Target, the 8-oxo-dGTP pyrophosphatase MutT (NUDIX family) from Microbacteriaceae, possibly a single domain of it: MTAVVQVDDRFLVARQRDSGLWSLVGGSIEPGEEPEAALLREVREELGVPVAVRGIVGAYGGAALETSYPNGDRVGYVTIAYRCEPASTDFALEPSELIETRWVTQADIAGLDRHRWIDDVLEDAVRTAP

Starting antibody Fv: VH: QVQLVQSGAEVKKPGASVKVSCKASGYGYMDNNIHWVRQAPGQGLEYMGWINFEGGIANYAQKFQGRVTMTRDTSISTVYMEVRRLRSDDTAVYYCATNFDLTYVWGQGTLVTVSS VL: DIVMTQSPSSLSASVGDRVTITCRASQNIRSALHWYQHEPGKAPKLLIYAASTLQGGVTSRFSGSGSGTDFTLTISTLQPEDFATYYCLQNRYEPSTFGGGTKVDIK

Modelled complex:
């Protein structure tokens, strides 16, 4: 699940502690958990604030979201990106997962060391903005 | 301001290894990835890969898989790039670079010469 | 890997000329295309990032345009310090890849 948190023309990106790469906030669905509930839980855990889900930006997968594990397994991840409105921009980051956050324009994202699939998500978010 | 200072020029024989260091200093340097780029004489720029400074995870361009190893030592703010089984066409200037706050900072370059 | 094809590979020009350099990606890279200036003996210098955004401290004589697969760097009025080699770099897909370069020489 992926959260597209937006204020004006800027999007929230977060730098992941384990990879050093910029990405969107989100995480995996737990067994028996609905997708939107998983998103809300992950955003609360990572940012320390609630968000309101305003819609779906898109679904993403393919080669950019493929991972090969040492045991020979090849996994293709799928994520659903939700448009989110934060209740507050005064975040309390989860330090074991995130280094920092930044508000960036869609144009500026290409200048960051990032998980490159998020380029498609932000382009779609700009194109589908109400 | 982030600064990157690289180790000095090296002369090596074919079949040897070379390890180039890149020392970071300044505000915020530990949170960035360090990229490696080289340029052989008379050739264009060639992207080699990157290493995450804090976590030590590296990503290599396919051409360099198996011959290049990137490591870091966080206690001295330094990353290393090692090329093994050197060939004459590994003669190049090697650059480290980082992206800090949408500003790209480059090391001064390290000339590695491979000759018999 | 994404192949970046620069054109021309070299050109000769005079101070004051308008110079146009193109870069074509082997597949859609959106706006993840960056332009570098490189003089021998110096580190490369970022001029334009995200296809069209001028890096801080870079003269406005440089401009970039394009999206998708076709991109252009323009030097509006060539100056003596602009004689260098110019490279495009894509960072949409791993690994990042440079174009072959365009050398701009004095006519």

The site combines the target's R15 to L21 stretch with much of the region from I99 to E123. The heavy chain meets R15, S19, L21, R102, G111 and D113, while the light chain reaches D108, A110, the basic R114 and R116, and the acidic D119, D120 and E123. Antibody residues are labelled heavy or light and numbered sequentially along each chain; unlabelled residues belong to the target.

All structures and outcomes here are computational predictions from a structural model, plausible but not measured by experiment. Each mutant is compared with the current lead, initially the starting antibody.

## Heavy I57V/light E94K

This mutant is inferior by the score. Light E94, in CDR-L3, packs against R116 and forms a salt bridge with it, whereas lysine only grazes it. Heavy 57 is marginal with either side chain, so replacing an attractive charge with a repulsive one is the likelier cause.

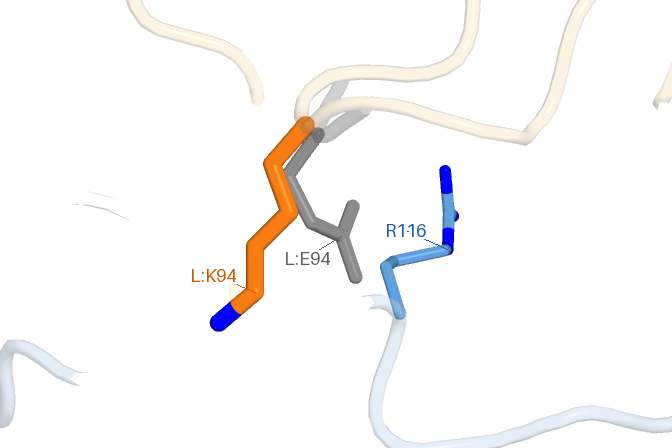
Light E94K beside R116, with the old side chain gray, the new one orange and target residues blue. Here and below, any dashes link polar atoms that lie close in one sampled model; the discussion ignores those that don't recur across predictions.

## Heavy D101E/light A32Q

The score puts this pair below the current lead. Light Q32 reaches further than alanine, packing on and hydrogen bonding to D119. However, lengthening heavy D101 in CDR-H3 loses its salt bridge to R102. Nearby, heavy N33 gains contact with D113 while heavy N52 loses its bond to the S19 backbone. The losses seem to outweigh the gains.

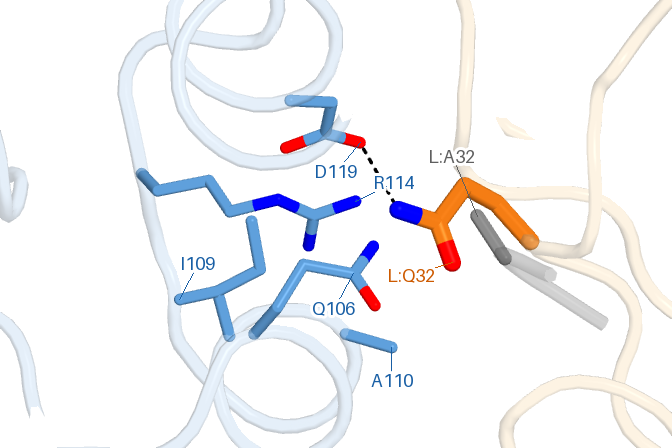
Light A32Q with target Q106, I109, A110, R114 and D119.

## Light N91W/S96D

The result is far inferior by the score, and the model cannot place the antibody reliably. In the current lead, light N91 hydrogen bonds to A110, R114 and R116, and light S96 also bonds to R116. Tryptophan may be too bulky for this polar junction, although the pair cannot separate the two substitutions.

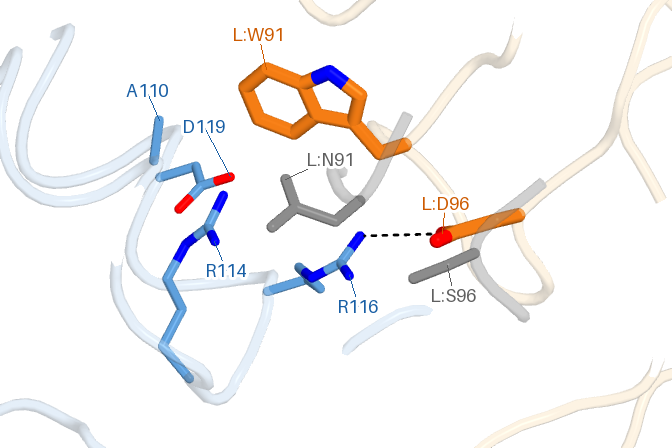
Light N91W/S96D with target A110, R114, R116 and D119.

## Heavy N99H/light T53V

The score is essentially unchanged. Histidine keeps heavy N99's hydrogen bond to the G111 backbone and adds packing on L112 and D113, while heavy N32 picks up a bond to R15. Light 53 loses a faint touch on A107. The contacts do not explain why these additions bring no benefit.

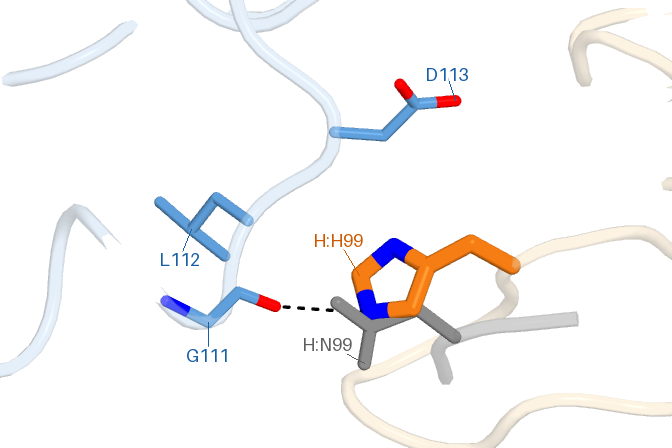
Heavy N99H with target G111, L112 and D113.

## Light R30F/R92Y

By the score, this mutant is far inferior, and no dependable pose emerges. Both arginines face the acidic helix: light R30 pairs with D120 and E123, and light R92 pairs with D120, packs on D119 and bonds to the R116 backbone. Two neutral rings probably suit this surface poorly, but either substitution could dominate.

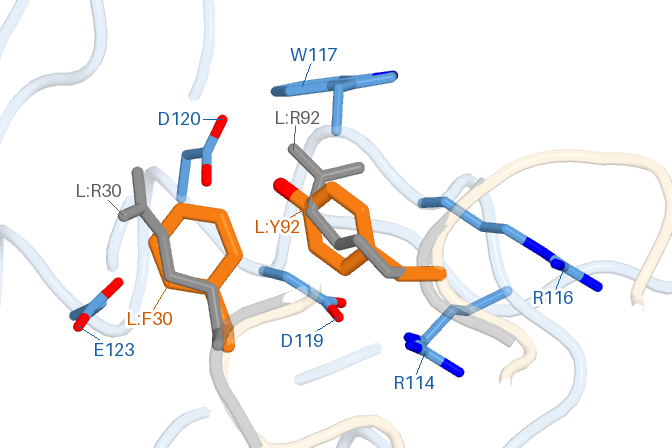
Light R30F/R92Y laid onto the earlier design's pose, with target R114, R116, D119, D120 and E123.

## Heavy D31P/light A50L

This combination scores far below the current lead and leaves the pose uncertain. Heavy D31, in CDR-H1, holds R15 through a backbone hydrogen bond and a salt bridge, and packs on I99. Proline could distort that backbone. Alternatively, leucine could crowd the spot where light A50 brushes A107 and A110.

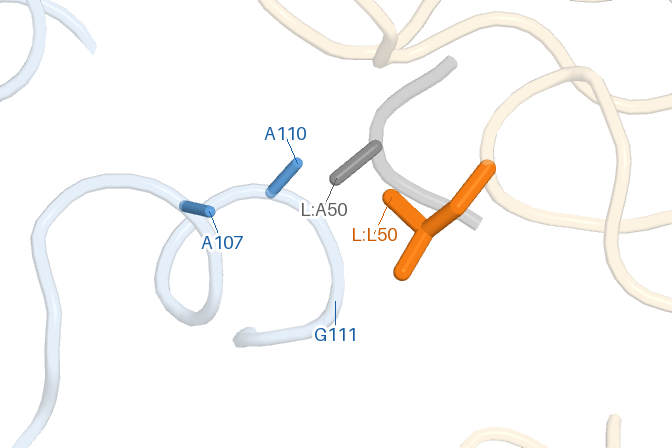
Light A50L with target A107, A110 and G111.

## Heavy W50S/light N91Y

The mutant is far inferior by the score, with no trustworthy placement on the target. Serine removes the large ring that heavy W50 rests on L21, and tyrosine puts a ring into light N91's hydrogen bond network. This second aromatic at light 91 strengthens the suspicion that space is tight, though lost L21 packing may contribute.

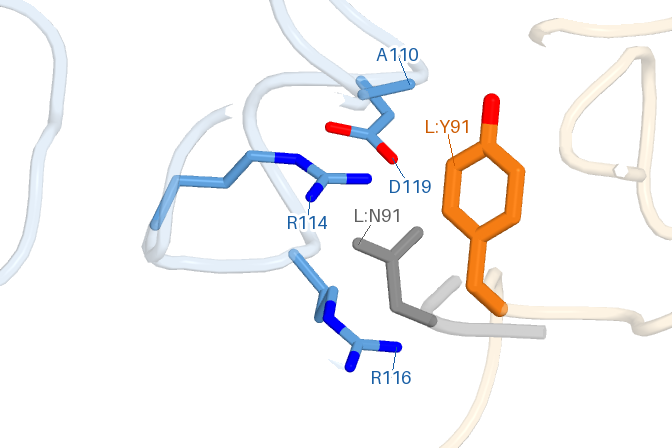
Light N91Y with target A110, R114, R116 and D119.

## Light N91D/P95A

These substitutions leave the score about level. Aspartate, close to asparagine in size, keeps the bonds from the light 91 backbone to R114 and R116. It gives up the bond to A110 and forms a salt bridge with R114, apparently a fair exchange. Light P95 had only skimmed R116, and alanine makes no lasting contact.

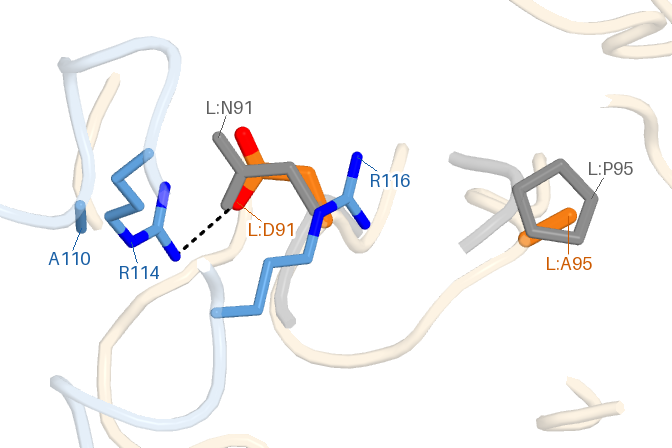
Light N91D/P95A with target A110, R114 and R116.

## Heavy I57L/light A32S

The score hardly distinguishes this mutant from the current lead. Heavy 57 loses its glancing contacts with D18 and S19, and light S32 turns a loose approach to R114 into a hydrogen bond. Both positions seem to accept modest changes with little consequence.

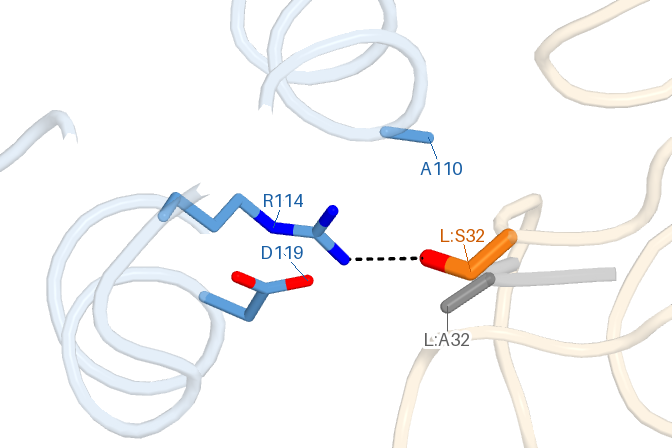
Light A32S with target A110, R114 and D119.

## Heavy N52D/light N91E

This pair ties with the current lead, near enough. Heavy D52 still packs on S19 but loses the bond to its backbone, plausibly because aspartate lacks asparagine's donor group. Light E91 drops the A110 bond, keeps its backbone bonds and forms a salt bridge with R116. Acids, unlike the rings tried, appear to fit between these arginines.

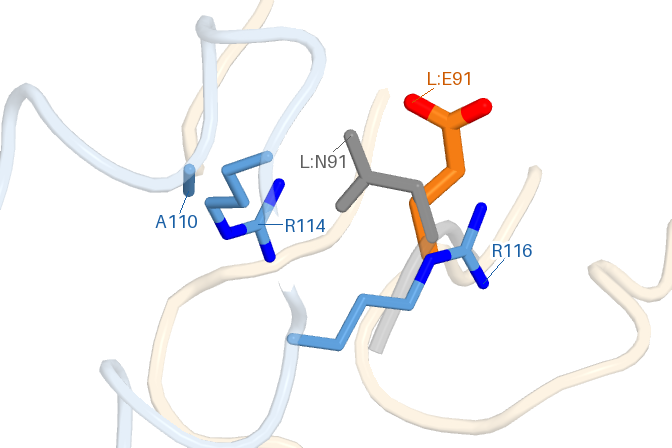
Light N91E with target A110, R114 and R116.

## Heavy D31T/light Y49F

The score shows no clear change. Heavy T31 replaces the R15 salt bridge with a hydrogen bond, retains the backbone bond and I99 packing, and removes a negative charge near E100. Without its hydroxyl, framework residue light 49 leaves D108 and packs on G111. Neither the salt bridge nor the hydroxyl looks essential.

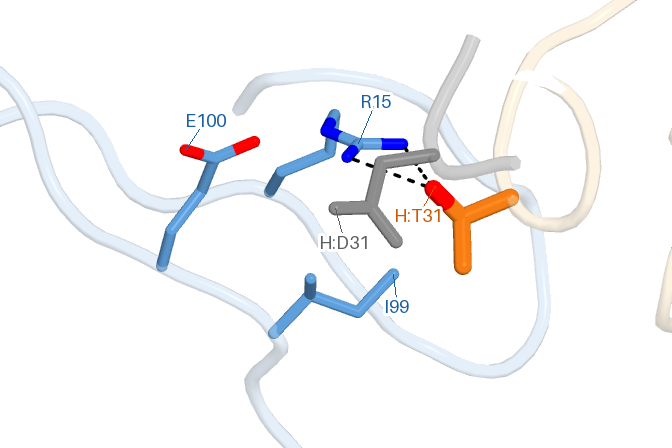
Heavy D31T with target R15, I99 and E100.

## Heavy D31N/light Y93D

By the score, the mutant is on a par with the current lead. Heavy N31 loses the salt bridge but keeps its backbone bond to R15 and its I99 packing, and heavy N32 adds a bond to R15. Light 93 holds R116 through its backbone with either residue, which may explain why such a different side chain is tolerated.

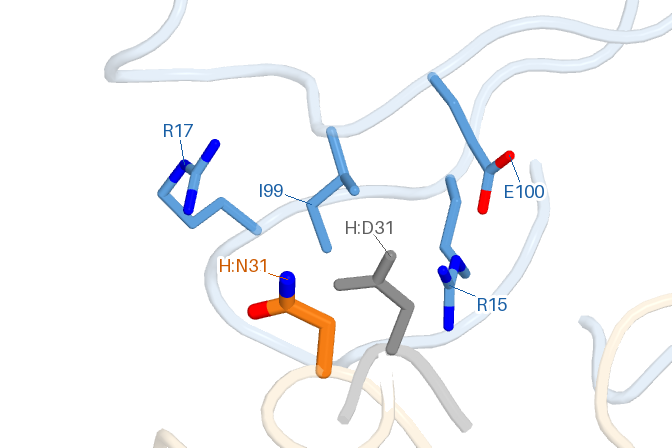
Heavy D31N with target R15, R17, I99 and E100.

## Heavy L102F/light S96D

This mutant is superior by the score and becomes the current lead. In CDR-H3, heavy L102 packed only on G111, while the broader phenylalanine covers R102, G111 and L112. Light D96 turns a hydrogen bond with R116 into a salt bridge, as light E94 loses its own bridge and light Y93 its backbone bond to that arginine. Heavy N32 gains a bond to R15.

Either substitution could supply the gain. Since light S96D works in this setting, tryptophan was probably the trouble in light N91W/S96D.

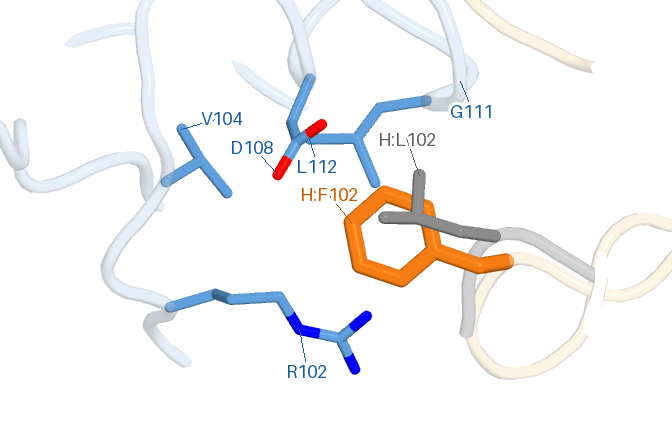
Heavy L102F with target R102, V104, D108, G111 and L112.

## Heavy N33K/D101Y

Against the new lead, this pair is far inferior by the score. Heavy 33 trades a bond to the S19 backbone for packing on L21 and D113, bringing a positive charge close to R116. Heavy W50 loses L21, while heavy N99 gains packing on D113. Heavy Y101 packs on W22, E100 and R102 and bonds to E100, but the R102 salt bridge is gone. Extra packing apparently cannot offset the poorer charge match.

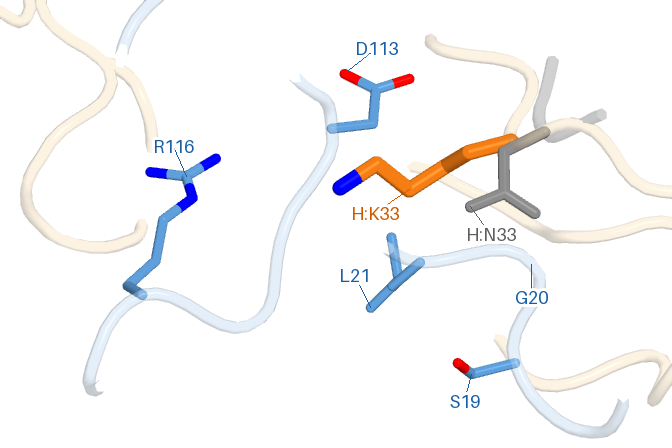
Heavy N33K with target S19, G20, L21, D113 and R116.

## Light R92Y/D96V

Here the score is inferior to the current lead's. Light Y92 still packs on D119 and hydrogen bonds to D120, but loses arginine's salt bridges to both and its bond to the R116 backbone. Light V96 scarcely reaches R116. Packing also disappears between light R30 and E123, and between light E94 and R116. Neutralizing two well-matched charges is the likely cost.

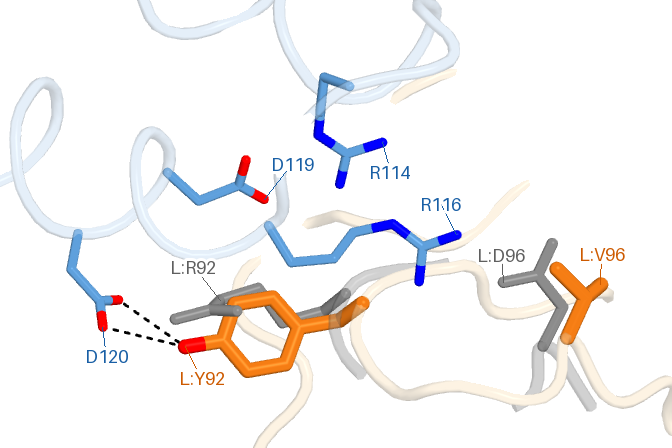
Light R92Y/D96V with target R114, R116, D119 and D120.

## Heavy D31Y/light R30G

The score rates this mutant superior, and it takes over as the current lead. Heavy Y31 keeps the backbone bond to R15 and packing on I99, but drops the salt bridge that aspartate had been making with R17. Light G30 gives up D120 and E123, and light R92 now pairs with both.

These contacts do not explain the gain, and neither substitution is tested alone. They do suggest that one arginine is enough for this acidic patch.

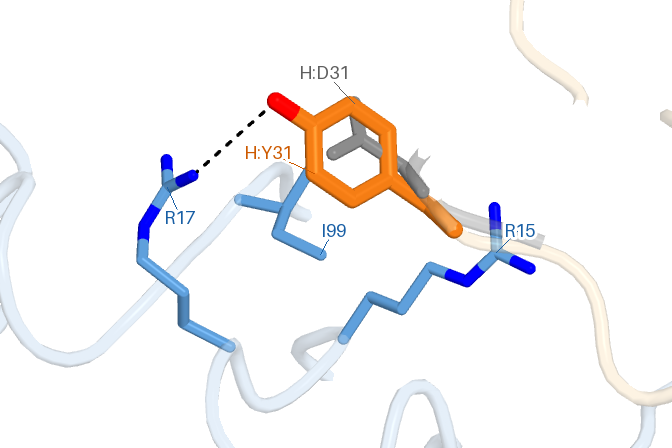
Heavy D31Y with target R15, R17 and I99.

## What this target wants

The best design carries heavy D31Y/L102F and light R30G/S96D. It is far superior to the start by the score, and its predicted interface is moderately confident.

Final antibody: VH: QVQLVQSGAEVKKPGASVKVSCKASGYGYMYNNIHWVRQAPGQGLEYMGWINFEGGIANYAQKFQGRVTMTRDTSISTVYMEVRRLRSDDTAVYYCATNFDFTYVWGQGTLVTVSS VL: DIVMTQSPSSLSASVGDRVTITCRASQNIGSALHWYQHEPGKAPKLLIYAASTLQGGVTSRFSGSGSGTDFTLTISTLQPEDFATYYCLQNRYEPDTFGGGTKVDIK

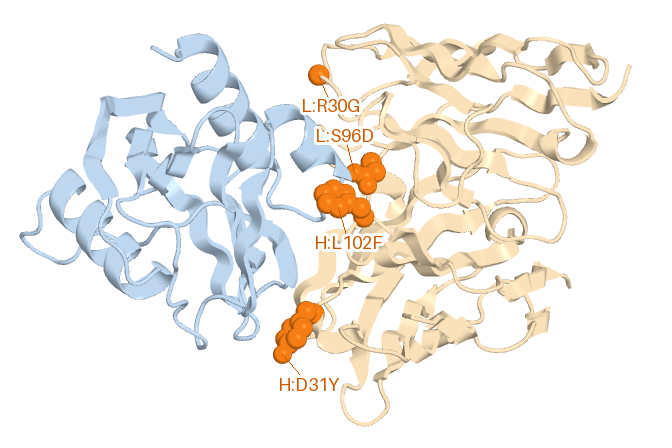
The whole final complex, with the target pale blue, the antibody pale orange and side chains that differ from the start as orange spheres.

On the light chain, the predictions favor complementary charges: an acid at light 96 for R116, with light E94 alongside, and arginine at light 92 for D120 and E123. Light 91 suits asparagine or an acid, with its backbone bonded to R114 and R116. Light 30 can do without a side chain.

On the heavy chain, they favor phenylalanine at heavy 102 over R102, G111 and L112, and a short aspartate at heavy 101 for R102. Heavy 31 needs no charge, and its tolerated residues all keep the R15 backbone bond and I99 packing. The final interface also retains heavy W50 on L21 and hydrogen bonds from heavy H35 to D113, heavy N52 to S19 and heavy N99 to G111.

The modelled outcomes argue against lysine near R116, rings at light 91, proline at heavy 31, and giving up heavy D101 or light R92. They also cast doubt on shrinking heavy W50 or enlarging light A50. Because substitutions always come in pairs, each of these preferences remains an inference.